Substitutions in a nanobody against an NfeD-like domain

The target is the NfeD-like C-terminal domain-containing protein from Oscillatoriales.

Target sequence: MPQAIEFLGESGMFFSNDKPELFSEAIEGVVEETISSLQPGRVRCFGSYWPAQLYKVECQVTLIPEQTVCIVGRVGITLLVMPR

Starting nanobody, numbered sequentially rather than by an antibody scheme: QVQLVESGGGLVQAGGSLRLSCAVSGRTSSIDAMGWFRQAPGKEREFVATIFWKFGIPLYADSVKGRFTISRDTAKNMVFLQMNSLKIEDTALYYCAVTLEDDDGFLNDPNSVNYWGQGTQVTVSS

Co-folded model of the target and the binder:
């Protein structure tokens, strides 16, 4: 859960961490909802469903339901995926 | 900084094969991807293939998918492009490219490339 709190003074500054965190190894997942560079979707991994988006791939790539993908990292609860 | 050295270009008949190589040296610890782009006369530099460095995951332009194969050797910091079933329209100057991890750009966008090689010419004749 991201939180931003605005304070008066120096000691009250907060920021959210939204940088990609790459995993130590890629994980196999299966597309549940279509993923494209314009539209995040969902993947299933280990019996759970996760929001998912392409990792640094510009347009012309679409991952469709039942397609196997490589899960390479995350930003928050959103998984970062690439074509298998 | 990073230096790129391409090799393997040349003249080949249509239907033939070539293998391009690119070695990277210098500060290589933050490579996100290495790949190949090409530029034909009078055209813009276009994406051919790239490989996400950490996991070896390839991406291909539609025009080359099934004919070209990109691969890597992480121990030697090299990337390779095996080009099969070459067509006359594959004639171009082929550039090795490096994209760094701390860039917000896309792995398949020439405008996101941090370092370019000097290029190696591939000419496909009928």
């Amino acid at each position: 859960m991201p939180q931003a709190i605005e304070f008066l003074g120096e000691s009250g500054m907060f920021f959210s961490n939204d940088k990609p965190e790459l995993f130590s190894e890629a994980i196999e997942g299966v597309v549940e909802e279509t993923i494209s560079s314009l539209q995040p979707g969902r993947v299933r991994c280990f019996g759970s469903y996760w929001p998912a988006q392409l990792y640094k791939v510009e347009c012309q790539v679409t991952l469709i339901p039942e397609q196997t993908v490589c899960i390479v990292g995350r930003v928050g609860i959103t998984l970062l995926v690439m074509p298998r | 900084q990073v230096q790129l050295v391409e090799s393997g270009g040349g003249l080949v008949q249509a239907g033939g094969s070539l293998r391009l190589s690119c070695a990277v040296s210098g500060r290589t610890s933050s490579i996100d991807a290495m790949g190949w782009f090409r530029q034909a006369p009078g055209k813009e530099r276009e994406f051919v293939a790239t490989i996400f460095w950490k996991f070896g995951i390839p991406l291909y332009a539609d025009s080359v998918k099934g004919r070209f194969t990109i691969s890597r050797d992480t121990a030697k910091n090299m990337v390779f492009l095996q080009m099969n079933s070459l067509k006359i329209e594959d004639t171009a100057l082929y550039y090795c490219a490096v994209t760094l991890e701390d860039d917000d750009g896309f792995l398949n966008d020439p405008n996101s490339v941090n370092y370019w090689g000097q290029g190696t010419q591939v000419t496909v004749s009928s």

Every structure and outcome described here is computed, and none comes from a measurement.

Candidate 1. The substitution F55→R replaces a phenylalanine in the binder's CDR2 loop that rests against target S24, E25, A26 and V72. Computed binding falls far below that of the starting design, which remains the running best. The prediction offers no reliable placement for this candidate. A flexible, charged arginine is probably a poor stand-in for a flat ring over nonpolar A26 and V72, even with acidic E25 nearby.

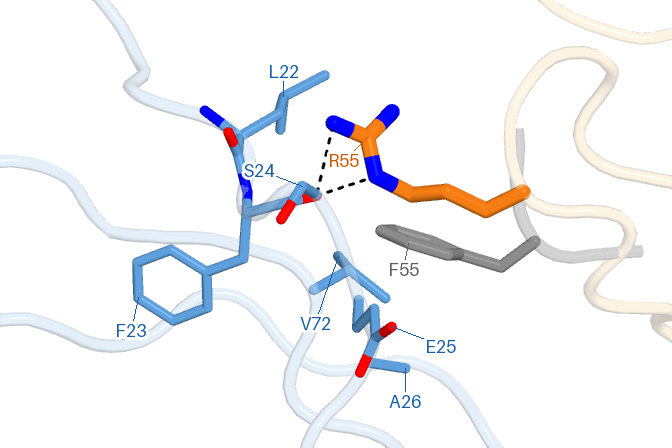
Binder F55→R beside target L22 to A26 and V72, with the old side chain gray, the new one orange and target residues blue. Each close-up shows one of several predicted models, with close polar atoms joined by dashes; the description keeps to bonds found in a majority of the models.

Candidate 2. Two binder substitutions come together: L59→H in CDR2, where leucine touches target V57, M82 and P83, and L100→I in CDR3, where leucine only grazes target K56. The pair comes out behind in the prediction and is dropped. Its contacts are uncertain. A polar histidine on a hydrophobic patch is a plausible cost, but neither change is tested alone.

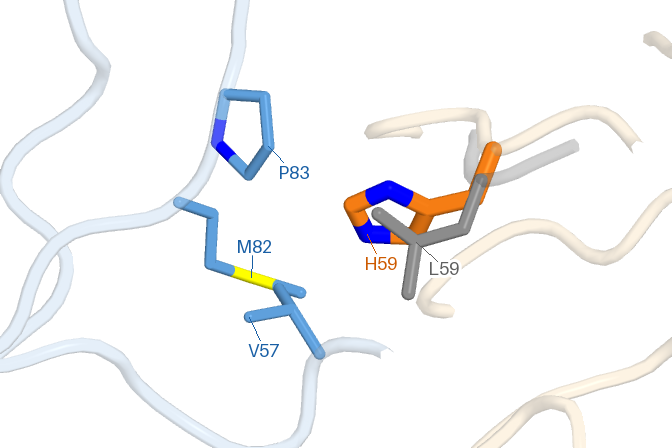
Binder L59→H with target V57, M82 and P83.

Candidate 3. K54→F removes a CDR2 lysine that hydrogen-bonds to the backbone of target F23. Predicted binding is reduced, so the lysine stays. No dependable arrangement of the complex emerges, but a phenyl ring cannot donate a hydrogen bond, and it may leave that stretch of target backbone without a polar partner.

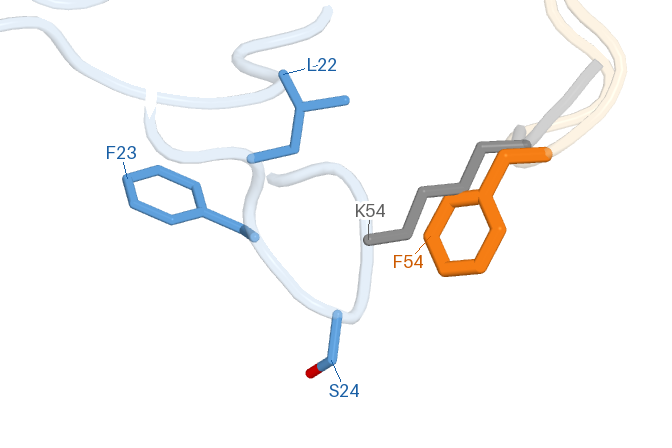
Binder K54→F with target L22, F23 and S24.

Candidate 4. F55→Y adds a hydroxyl to the binder ring that lies on target S24, E25, A26 and V72. This is predicted to destabilize the complex greatly and is not kept. The binder cannot be placed with confidence. So large an effect from one hydroxyl suggests a snug site with little tolerance for extra length or polarity.

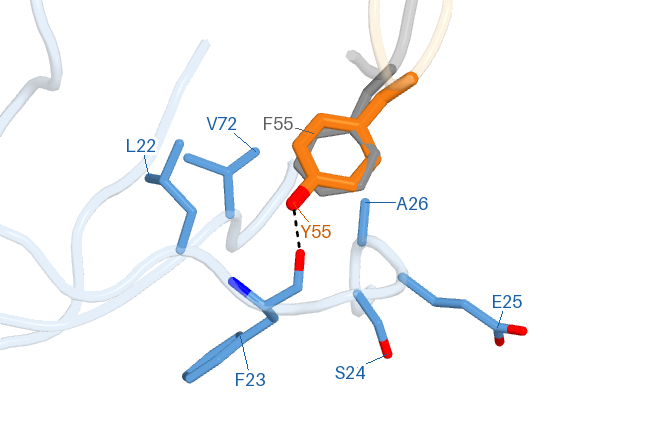
Binder F55→Y with target L22 to A26 and V72.

Candidate 5. In CDR1, D32→I replaces an aspartate that hydrogen-bonds to target Y55 and forms a salt bridge with target K56. Computed binding goes down, and the running best stands. The new geometry is unresolved, but an isoleucine side chain can make neither interaction, which probably accounts for the loss.

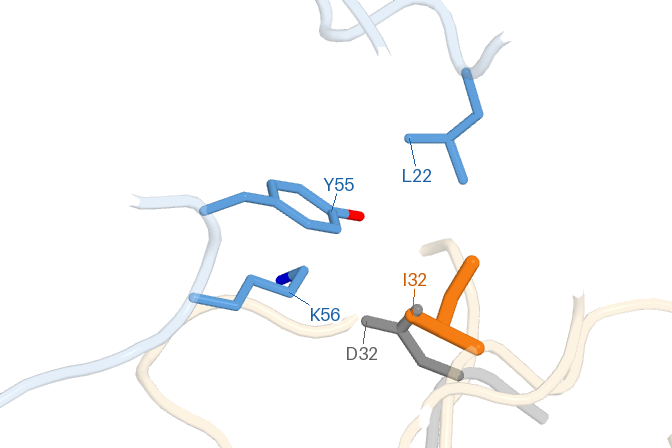
Binder D32→I with target L22, Y55 and K56.

Candidate 6. F55→N puts a small amide in place of the CDR2 ring that covers target S24, E25, A26 and V72. The candidate comes out far behind in the prediction and is set aside, with no trustworthy model of its contacts. Since a smaller side chain fares badly as well, crowding cannot be the whole story at this position. The site seems to need the nonpolar surface of the ring.

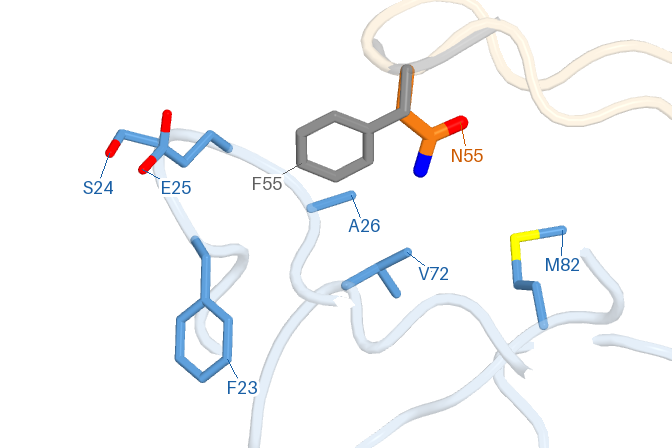
Binder F55→N, laid onto the earlier design's pose, with target F23 to A26, V72 and M82.

Candidate 7. L100→G strips away the CDR3 side chain that lightly brushes target K56. Predicted binding is essentially unchanged, and the starting design remains the running best. The glycine has no persistent contact with the target, and binder F52 loses its packing against target L22 and V72. The leucine appears to contribute little, which hints, without proving it, that L59→H is the costlier half of candidate 2.

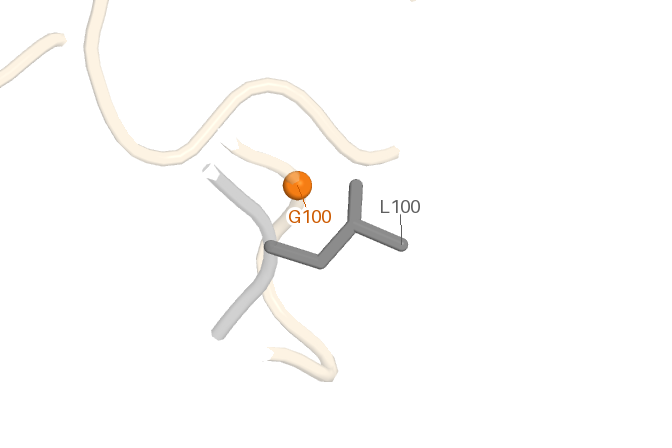
Binder L100→G, with no target residue close enough to be drawn.

Candidate 8. N108→D gives a negative charge to a CDR3 residue that hydrogen-bonds to the backbone of target E58. The substitution is predicted to stabilize the complex, and this candidate becomes the running best. D108 hydrogen-bonds to the backbone of both E58 and C59 and lies against target V57, E58 and C59, while binder L107 gains contact with target Y55. A carboxylate is a good acceptor for backbone NH groups, and that benefit seems to outweigh sitting near the negative side chain of E58.

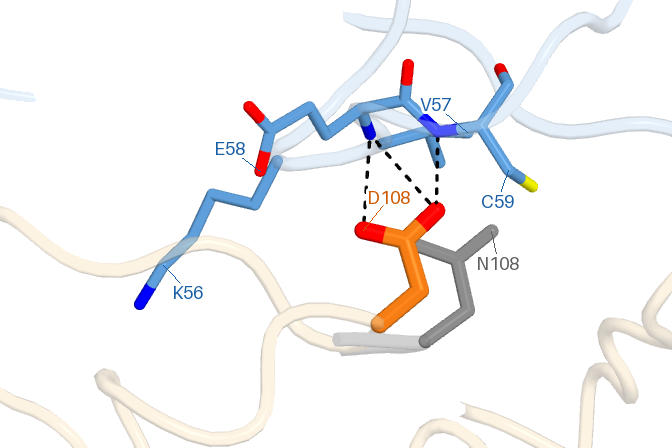
Binder N108→D with target K56, V57, E58 and C59.

Candidate 9. D32→E lengthens the CDR1 acid that pairs with target Y55 and K56. Computed binding stays about level, so the substitution is not adopted here. E32 keeps the hydrogen bond and the salt bridge and also leans on K56. Elsewhere, binder F47 reaches target C59, while binder F55 loses target S24 and binder L107 loses target Y55. Taken with the isoleucine result, this suggests that the carboxylate matters more than the length of its side chain.

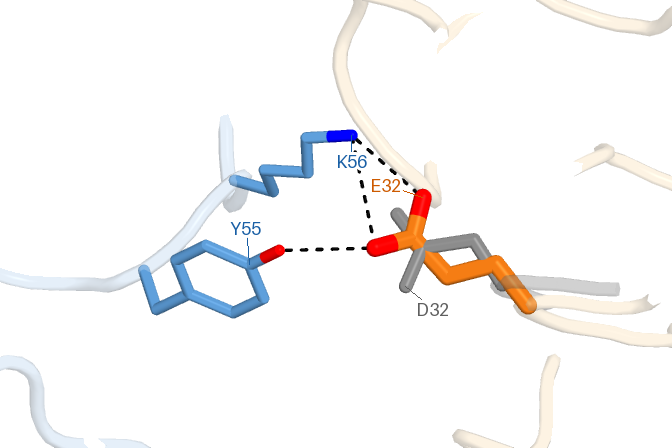
Binder D32→E with target Y55 and K56.

Candidate 10. L107→F enlarges a CDR3 residue that sits against target Y55 and K56 and shares a main-chain hydrogen bond with K56. Predicted binding is improved, and F107 joins D108 in the running best. The phenylalanine keeps those contacts and extends to target M82, so the larger ring probably fills hydrophobic space that leucine leaves open. CDR2 adjusts too: binder F55 gains target F23, and binder K54 trades its bond to F23 and its contact with S24 for packing on target L22. Binder D32 also loses its hydrogen bond to target Y55, so these polar contacts appear not to be indispensable.

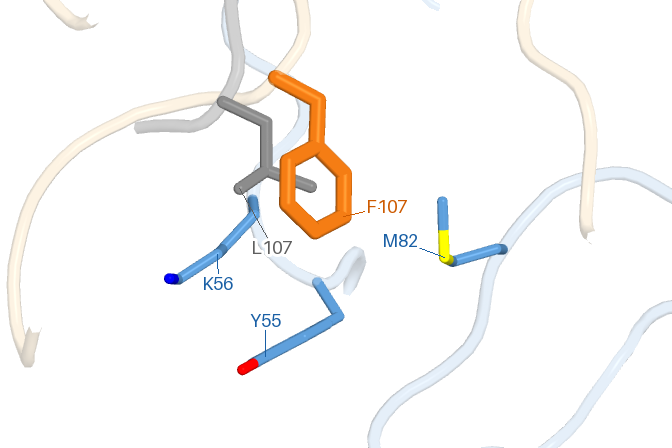
Binder L107→F with target Y55, K56 and M82.

Candidate 11. F55→W and F106→K change two binder rings at once. In the running best, F55 touches target F23, E25, A26 and V72, and F106 in CDR3 lies along target K56, V57 and E58. Computed binding goes down sharply, and neither substitution is kept. W55 retains E25, A26 and V72, reaches target L22 and Y55, and hydrogen-bonds to the F23 backbone, while K106 loses V57. Among other shifts, binder F52 comes off target V72 and binder F107 comes off target M82. The bulky indole may disturb neighboring packing and the lysine may give up useful nonpolar contact, but their effects cannot be separated.

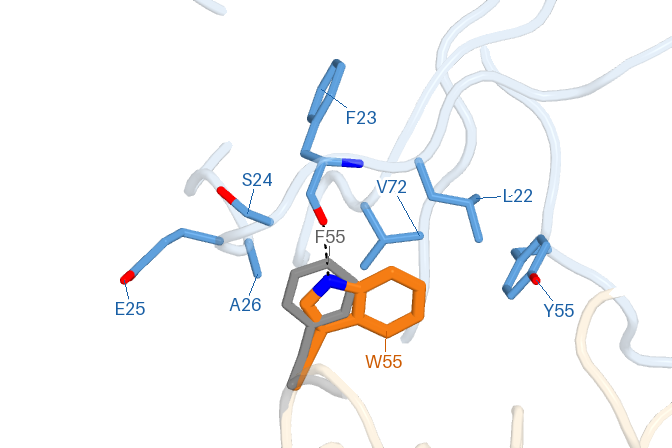
Binder F55→W with target L22 to A26, Y55 and V72.

Candidate 12. F55→Y is now made alongside D108 and F107, where the binder's phenylalanine contacts target F23, E25, A26 and V72. Predicted binding is greatly reduced, and F55 stays. The tyrosine still rests on E25, A26 and V72 and hydrogen-bonds to the backbone of F23 and V72, so the contacts alone do not explain the loss. Those bonds may fail to repay the cost of stripping water from the hydroxyl and fitting it into a tight site.

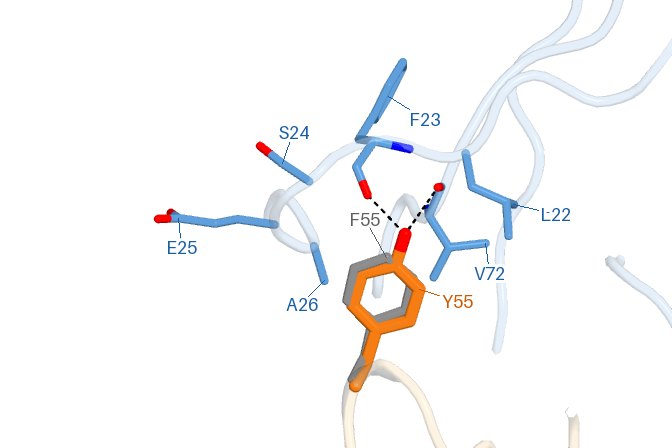
Binder F55→Y among target L22, F23, S24, E25, A26 and V72.

Candidate 13. L59→K replaces the CDR2 leucine that now touches target V57 and P83, and D109→E lengthens a CDR3 acid lying against the similarly charged target E58. Together they are predicted to destabilize the complex severely, and both are discarded. No convincing binding arrangement is found. A charge on the nonpolar patch is a likely penalty, consistent with the histidine in candidate 2, though the longer acid beside E58 could also contribute.

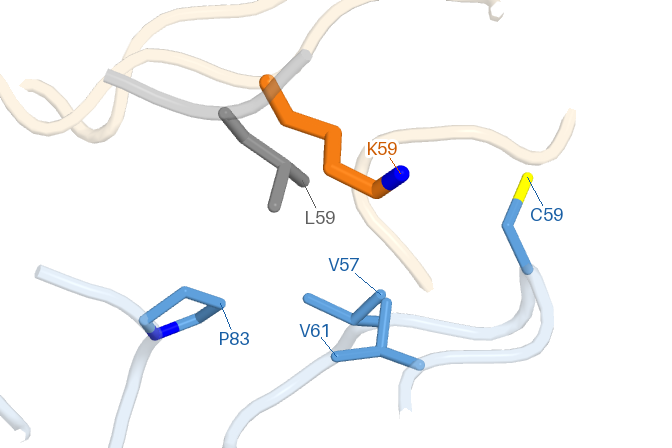
Binder L59→K with target V57, C59, V61 and P83.

Candidate 14. F107→E puts an acid in place of the CDR3 ring that contacts target Y55, K56 and M82, at a position whose main chain bonds to that of K56. The candidate finishes far behind the running best in the prediction. Where the glutamate would sit is unclear. Any attraction to K56 apparently cannot replace the hydrophobic packing that leucine supplies and phenylalanine extends.

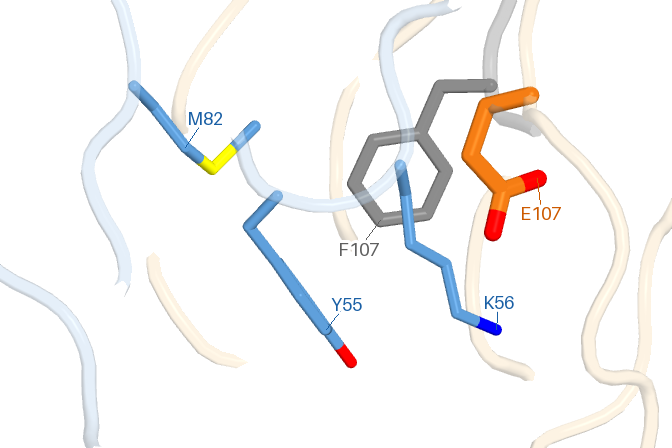
Binder F107→E with target Y55, K56 and M82.

Candidate 15. D109→N neutralizes the binder aspartate that sits against target E58. Predicted binding is about the same, and D109 is retained. The asparagine keeps the contact and replaces the like-charge pairing with a hydrogen bond. Meanwhile, binder F55 exchanges target F23 for S24, and binder D102 loses its backbone hydrogen bond to target K56. Either the repulsion is mild to begin with or these shifts offset its removal.

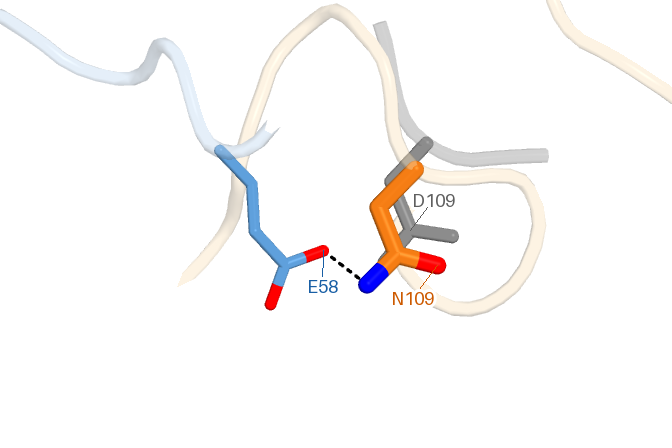
Binder D109→N with target E58.

Candidate 16. D32→E is combined with T99→I. At this stage binder D32 holds only its salt bridge to target K56, and T99 in CDR3 has no lasting contact with the target. Computed binding goes up, and both substitutions enter the running best. E32 keeps the salt bridge and restores the hydrogen bond to target Y55, while I99 likewise makes no consistent contact. Binder K54 leaves target L22 to regain the F23 backbone and S24, binder G105 adds a backbone hydrogen bond to K56, and binder F107 loses Y55. The longer acid may suit the F107 background, or isoleucine may help shape CDR3. D32→E alone is neutral in an earlier background and T99→I is never tested alone, so the gain belongs to the pair.

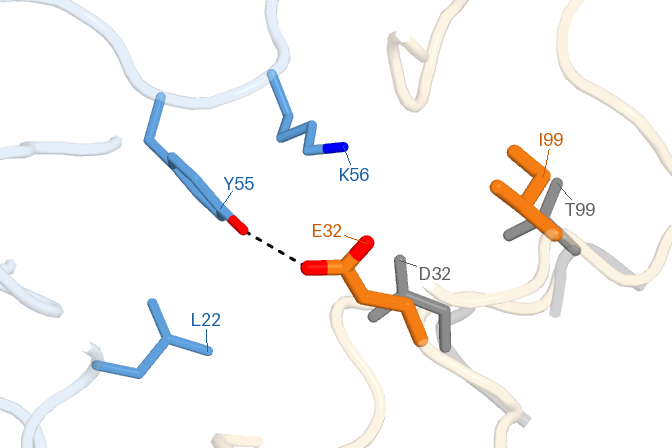
Binder D32→E and T99→I with target L22, Y55 and K56.

Candidate 16 is the best design overall, carrying D32→E, T99→I, L107→F and N108→D. It comes out far ahead of the starting nanobody in the prediction, and its interface is modelled with confidence.

Final sequence: QVQLVESGGGLVQAGGSLRLSCAVSGRTSSIEAMGWFRQAPGKEREFVATIFWKFGIPLYADSVKGRFTISRDTAKNMVFLQMNSLKIEDTALYYCAVILEDDDGFFDDPNSVNYWGQGTQVTVSS

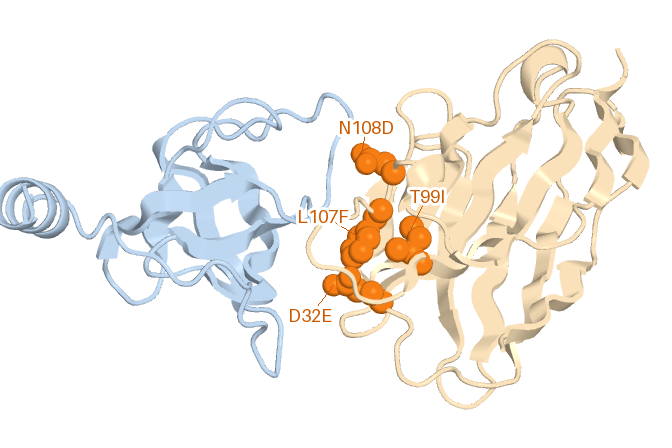
The whole final complex, with the target pale blue, the binder pale orange and the side chains that differ from the start as orange spheres.

Against this target, the predictions favor a largely hydrophobic CDR2. Binder F55, over target F23, E25, A26 and V72, is best left as phenylalanine. Binder F52 covers target L22, Y55, V72 and M82, and binder I57 covers C70 and M82, though neither is varied. Binder position 59 appears to prefer a nonpolar residue against target V57 and P83, on the evidence of paired substitutions only. At binder position 54, a lysine that can bond to the target backbone does better than phenylalanine.

Along target Y55 to C59, the predictions favor an acid at binder position 32 to pair with K56, with glutamate and I99 together giving the best result. They also favor phenylalanine at 107 to reach target M82, and aspartate at 108 to bond to the backbone of E58 and C59. Binder F106 lies along the same stretch, and the CDR3 backbone hydrogen-bonds to K56. Glycine at 100 and asparagine at 109 make little difference.

The changes to avoid are polar or charged groups at binder positions 55 and probably 59, an acid at 107, and loss of the acid at 32. Extra bulk at 55 is also suspect. An added hydrogen bond does not by itself improve predicted binding, and a like charge near target E58 is not by itself a reason to reject a substitution.